Refining a Minibinder Against a Bacterial 6-Phosphogluconate Dehydrogenase Domain

The binder covers an exposed strand edge and an adjoining hydrophobic patch on its target, the NADP-binding domain of a bacterial 6-phosphogluconate dehydrogenase protein. All structures and effects described here come from computation, not experiment.

Target sequence: MGVGFTGLGAMGSGMAANIQKAGYDFTVNDARPEAAGEYLERGARWAATPREVAAESDVVFTSLPTSAIVELVTDGPDGLAEGLRPSTAWFDLTTNSVDVVRKLPS

Starting binder, 77 residues: SLYLVEFEGTFVGPDPNEPELLEELEITFRGIFPEEEIEEIKKEFERFADIVLKGLEEKKNIKLEPEGPIPINVSPQ

Structure prediction before any mutation:
Amino acid sequence: MGVGFTGLGAMGSGMAANIQKAGYDFTVNDARPEAAGEYLERGARWAATPREVAAESDVVFTSLPTSAIVELVTDGPDGLAEGLRPSTAWFDLTTNSVDVVRKLPS
Amino acid sequence: SLYLVEFEGTFVGPDPNEPELLEELEITFRGIFPEEEIEEIKKEFERFADIVLKGLEEKKNIKLEPEGPIPINVSPQ
């Protein structure tokens, strides 16, 4: 089973590292190629585009800073949509910091 | 027949370094699958959700718990 991960920033890196530790056939991509270094050292493959990530993978993860960037990565040139197959699963991961007063249940 | 399968889960936990803040992870899953694959896809979601949760928990040194039941939507295509 091939697993792809687009978005290796501060929040995505911990999630991506744990996927790789689980032993999947792993393909990574980021707008900054230098972000991939530790994953490549551990045996991941580099994909130059989100399209290639999707084409190489049965499961794809995105961890991107804004929904606008998610839309660009998905539907833009060489985007995920161009490589996705009908049977490809897509996980979108969003992280936030929330004021505890506003989050507490009533 | 093909079905759109969607999950959306929210997981929250206190930030030990910033006590006024909660860290939040939202996981959205979607894909289109034959009916006979749907039960396996649900198990696959749970497996991958656990892997990414534990990765973030280790990176941030936090504990994340589900905010409530995770809704699962299955609709015909």
């Amino acid at each position: 089973m091939g697993v792809g991960f687009t978005g290796l920033g501060a929040m995505g890196s911990g999630m991506a590292a744990n996927i790789q530790k689980a032993g999947y056939d792993f393909t990574v991509n980021d707008a900054r190629p230098e972000a991939a270094g530790e994953y490549l050292e551990r045996g991941a493959r580099w994909a130059a585009t989100p399209r290639e990530v999707a084409a190489e993978s049965d499961v794809v993860f995105t961890s991107l800073p804004t929904s606008a960037i998610v839309e660009l990565v998905t539907d833009g040139p060489d985007g995920l949509a161009e490589g996705l197959r009908p049977s490809t699963a897509w996980f979108d991961l969003t992280t936030n910091s929330v004021d505890v007063v506003r989050k507490l249940p009533s | 027949s093909l079905y759109l399968v969607e999950f959306e889960g929210t997981f929250v936990g206190p930030d030990p370094n910033e006590p006024e803040l909660l860290e939040e992870l939202e996981i959205t899953f979607r894909g289109i699958f034959p009916e006979e694959e749907i039960e396996e896809i649900k198990k696959e979601f749970e497996r991958f959700a656990d892997i990414v949760l534990k990765g973030l928990e280790e990176k941030k040194n936090i504990k994340l718990e589900p905010e409530g039941p995770i809704p699962i939507n299955v609709s015909p295509q």

The binder's second strand pairs through backbone hydrogen bonds with target W90, D92, T94, N96 and V98. Its helix lies across target M15, I19, F61, F91 and L93. Each step makes replacements in the binder and is compared with the incumbent, the best design so far.

The first step makes F48I and K60R, and the predicted hold on the target is far looser. Binder F48 fills a pocket of target M1, V3, Y24, V59, F61 and F91, whereas isoleucine loses V3, V59 and F91. Arginine at 60 meets target M11 just as lysine does, so the underfilled pocket is the likelier cause.

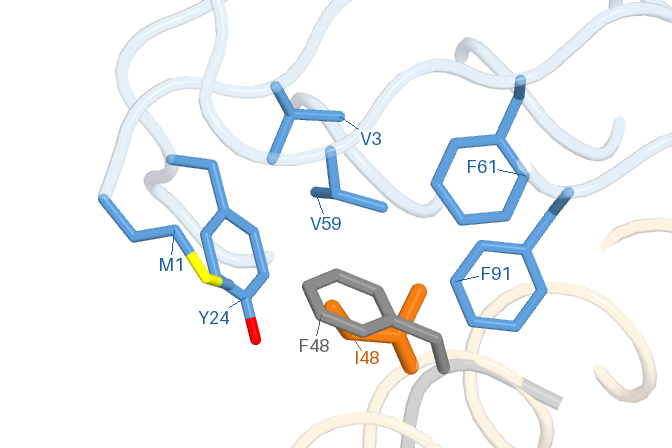
F48I among target M1, V3, Y24, V59, F61 and F91, with the old side chain gray, the new one orange and target residues blue. Dashes in these pictures mark polar contacts in a single prediction; only those that persist from model to model count as bonds in the text.

With I27N and E58D, the modelled grip is much looser than before, and the variant cannot be placed reliably. Binder I27 rests against target F91 and L93, where a polar amide would probably be buried without hydrogen-bond partners. Binder E58 only grazes target N18.

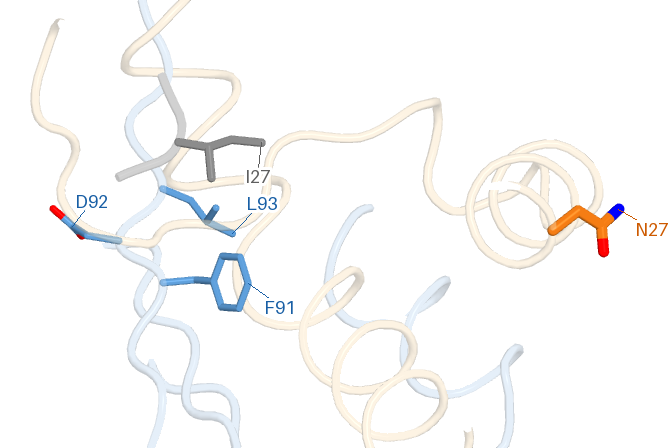
I27N near target F91, D92 and L93, with the variant laid onto the earlier pose.

G31P and F48L are expected to lower affinity sharply, again leaving no trustworthy model of the complex. Leucine offers the target's F61 and F91 less surface than an aromatic ring does. Proline, replacing a glycine that skims target T88, removes a backbone NH and may distort the strand. Either could be responsible.

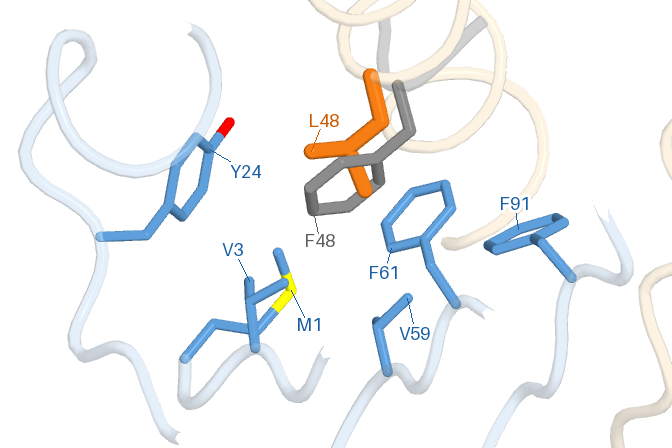
F48L among target M1, V3, Y24, V59, F61 and F91.

The predicted effect of L25R and R30W on binding is strongly detrimental, and the binder's position becomes uncertain. Binder L25 touches target M15 and L93, a nonpolar setting that seems ill suited to a charge. Tryptophan also adds bulk where binder R30 lies against target W90, so the cause remains open.

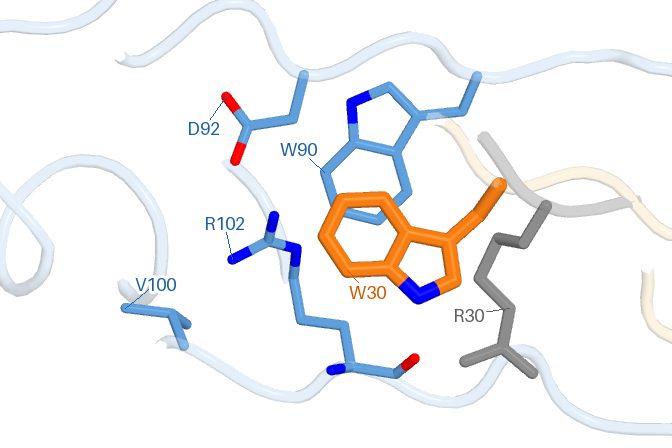
R30W with target W90, D92, V100 and R102.

R30L and V52Y are expected to weaken the complex greatly. Binder V52 nestles among target M15, I19, F61 and L93. Tyrosine loses I19 and F61 and reaches the backbone of target N96, while the binder shifts and gives up its backbone bonds to target V98 and V100. The ring is probably too large. Leucine at 30 keeps the backbone bond to target W90 but no longer lies against it.

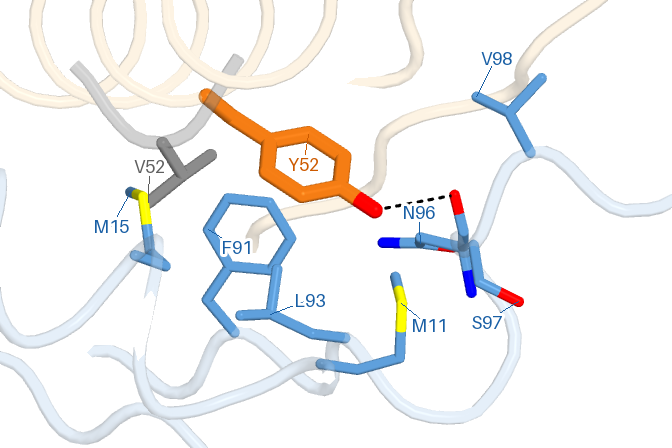
V52Y with target M15, F91, L93 and N96.

In terms of predicted binding, E26R and F45Y make the binder superior to the incumbent, and both are carried forward. Binder position 26 retains its backbone bond to target T94, and the ring at 45 still meets target F91. These unchanged contacts do not explain the gain or show which replacement supplies it.

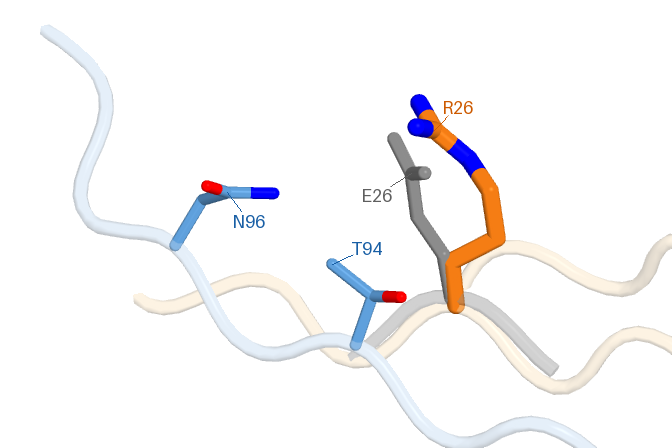
E26R beside target T94 and N96.

Judged against this new incumbent, V52I with G55E has a far looser predicted hold. Isoleucine loses target L93, while glutamate presses on target G14, M15 and N18, which glycine only brushes. Binder I51 also loses its hydrogen bond to target N18. The added bulk may keep the two helices from seating closely.

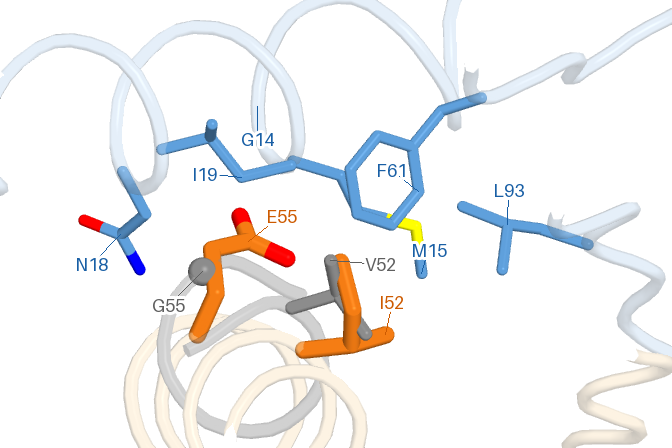
V52I and G55E with target G14, M15, N18, I19, F61 and L93.

The N17D and E24N variant's computed grip is looser than before. Binder position 17 has no lasting target contact in either form. Asparagine at 24 keeps the backbone pairing with target N96 but loses glutamate's additional hydrogen bond to it. A salt bridge between binder E58 and target K21 also disappears.

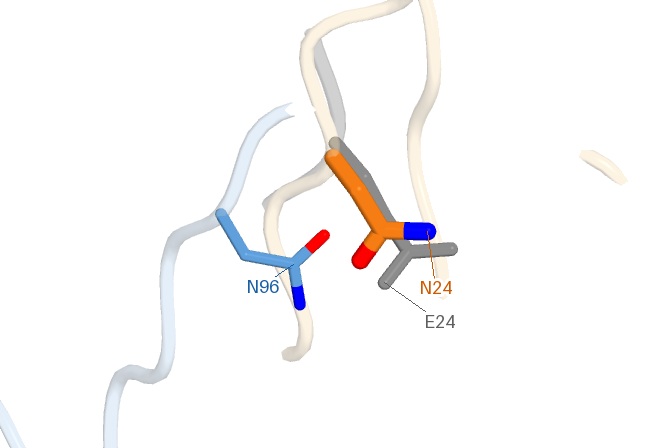
E24N beside target N96.

Y45F and V52L are expected to lower affinity. The ring at 45 still touches target F91, and leucine keeps valine's partners, target M15, I19, F61 and L93, so the contacts offer little explanation. Undoing the earlier tyrosine replacement may matter, as may fitting a longer side chain at 52.

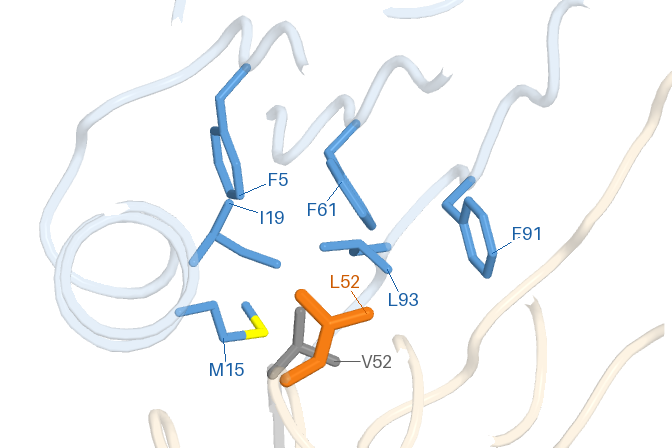
V52L among target M15, I19, F61 and L93.

The computed effect of L25I and R30H on binding is roughly neutral, and the incumbent stays. Isoleucine preserves the nonpolar contact with target M15 and adds target T95. Histidine keeps the backbone bond to target W90 and lies against that residue. These additions may be offset by losses elsewhere, including binder V52's contact with target I19.

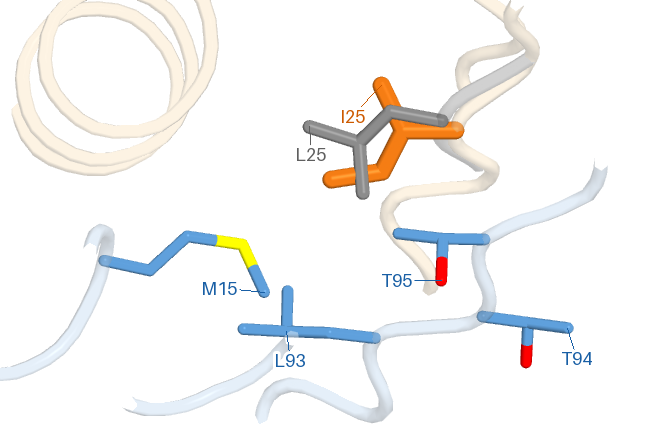
L25I with target M15, L93, T94 and T95.

R30E and E44L are expected to strengthen the complex, and this variant becomes the incumbent. Binder E44 only skirts target M1, V59 and F91, whereas leucine settles against F91, plausibly extending the hydrophobic core. Glutamate at 30 keeps its backbone bond to target W90 and adds close contact, and binder I32 gains a backbone bond to target P86. Neither replacement can be credited alone.

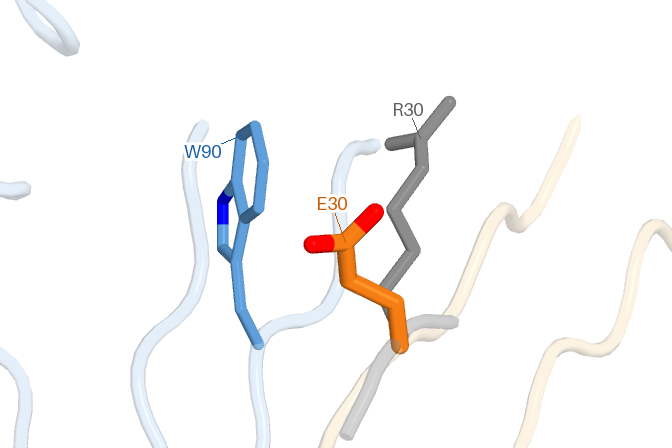
R30E beside target W90.

In predicted binding, E24N and L56F leave the binder on par with the incumbent, which is retained. Asparagine again loses the extra hydrogen bond to target N96, while phenylalanine keeps leucine's contact with target M15 and adds T95. Either the ring compensates, or the earlier decline with E24N owes more to N17D.

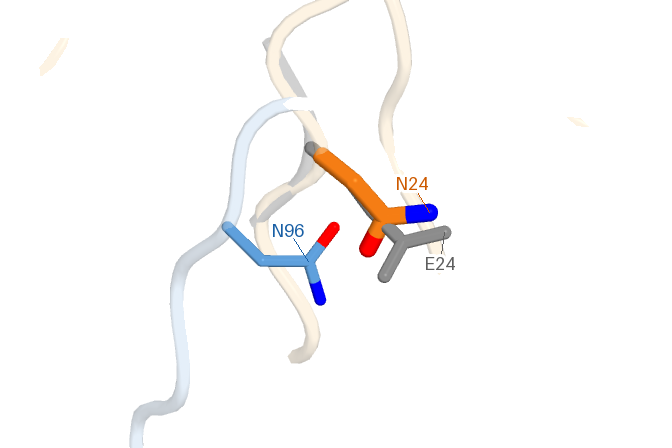
E24N next to target N96.

Judged against the incumbent, the L22T and E23V variant's modelled hold is far looser. Binder position 22 gives up its backbone bond to target V98 and its contact with V100, pairing with target K103 instead. Valine loses the hydrogen bond that binder E23 makes to target S97. This end of the strand appears to slip out of register.

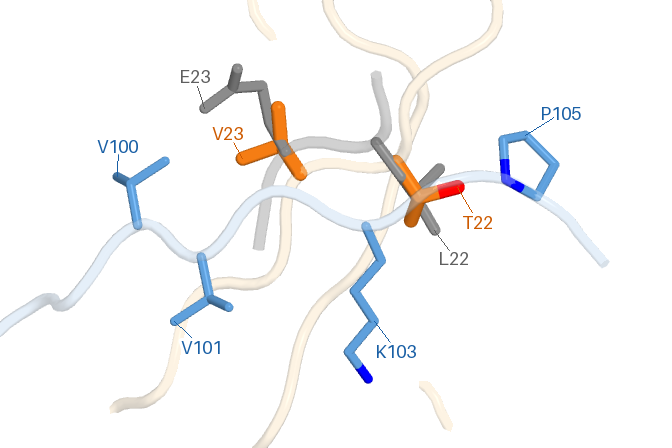
L22T and E23V with target V100, V101, K103 and P105, the old binder laid onto the new pose.

With L22T and L56F, the predicted grip is about as tight as before, and neither is adopted. Threonine loses contact with target V100 but this time keeps the backbone bond to V98. Phenylalanine again spans target M15 and T95. The contrast points toward E23V as the main trouble in the preceding step.

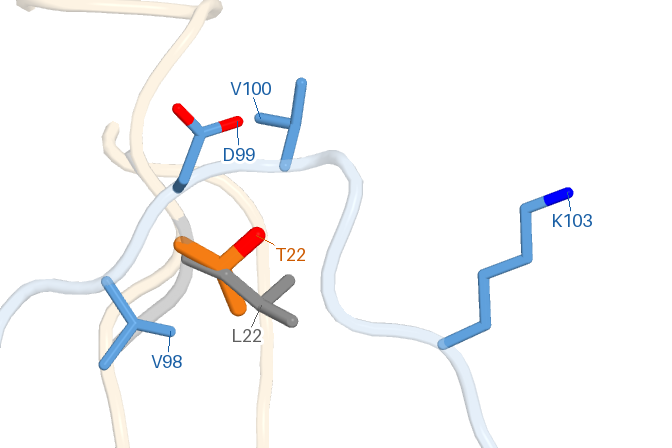
L22T with target V98, D99, V100 and K103.

L22T and I72V are expected to leave affinity essentially intact, so the incumbent stands. Binder position 72 makes no persistent target contact, and threonine again keeps the bond to target V98 while losing V100. Since L56F is absent here, leucine's side chain at 22 appears dispensable.

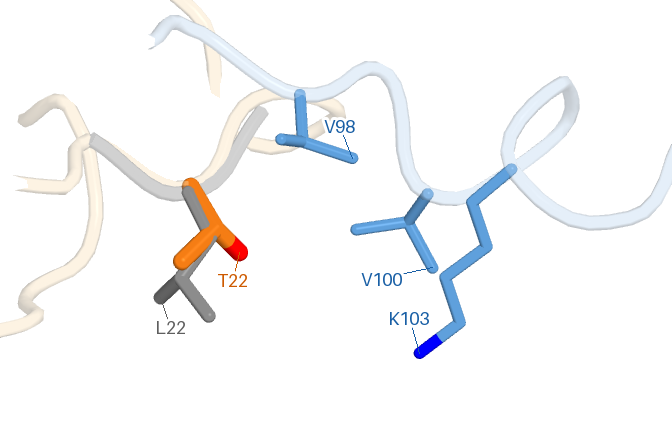
L22T near target V98, V100 and K103.

The predicted effect of P19F and F48A on binding is severely detrimental, with no dependable placement on the target. Alanine would leave the pocket around target F61 and F91 largely empty, consistent with the other losses of F48. Binder P19 only brushes target V100, though replacing it could also alter its loop.

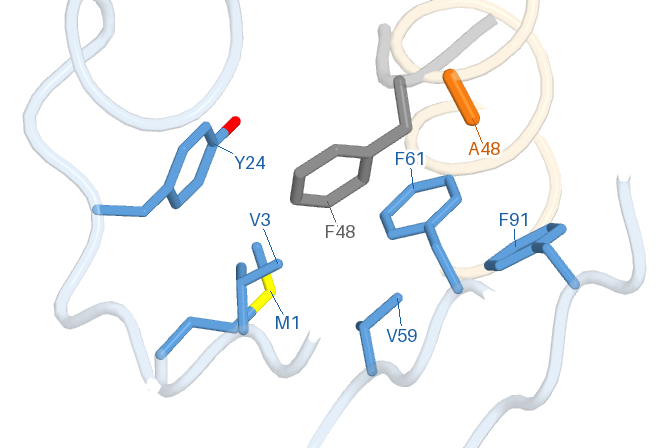
F48A among target M1, V3, Y24, V59, F61 and F91.

The best design overall carries E26R, R30E, E44L and F45Y. It is predicted to bind better than the starting design, and its interface is modelled with confidence.

Final binder: SLYLVEFEGTFVGPDPNEPELLEELRITFEGIFPEEEIEEIKKLYERFADIVLKGLEEKKNIKLEPEGPIPINVSPQ

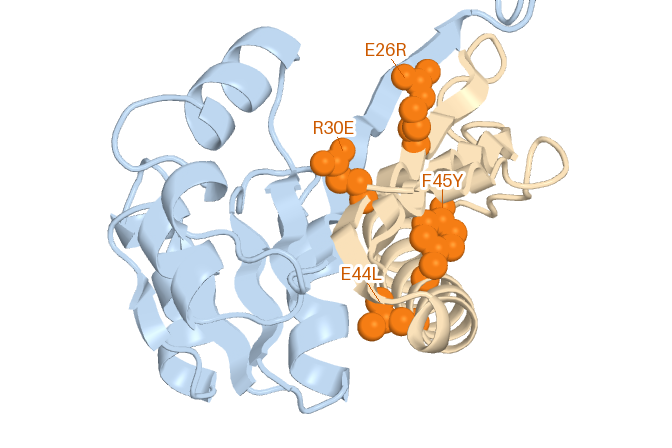
The final complex, with the target pale blue, the binder pale orange and side chains that differ from the start as orange spheres.

The predictions favor a binder whose strand pairs with the target's edge from W90 to V98, with nonpolar side chains at binder positions 25 and 27 facing target M15, F91 and L93. They favor keeping binder E23 for its hydrogen bond to target S97, while position 22 accepts threonine and 56 accepts an aromatic ring. On the helix, they favor phenylalanine at 48 to fill the pocket, compact valine at 52 and glycine at 55. Leucine at 44 and tyrosine at 45 adjoin target F91 in the best design, and their benefits are seen only together with E30 and R26, respectively.

Although every replacement is tested with a partner, the predicted losses advise against shrinking binder residue 48, enlarging 52 or 55, putting polar or charged groups at 25 or 27, and introducing proline into the pairing strand.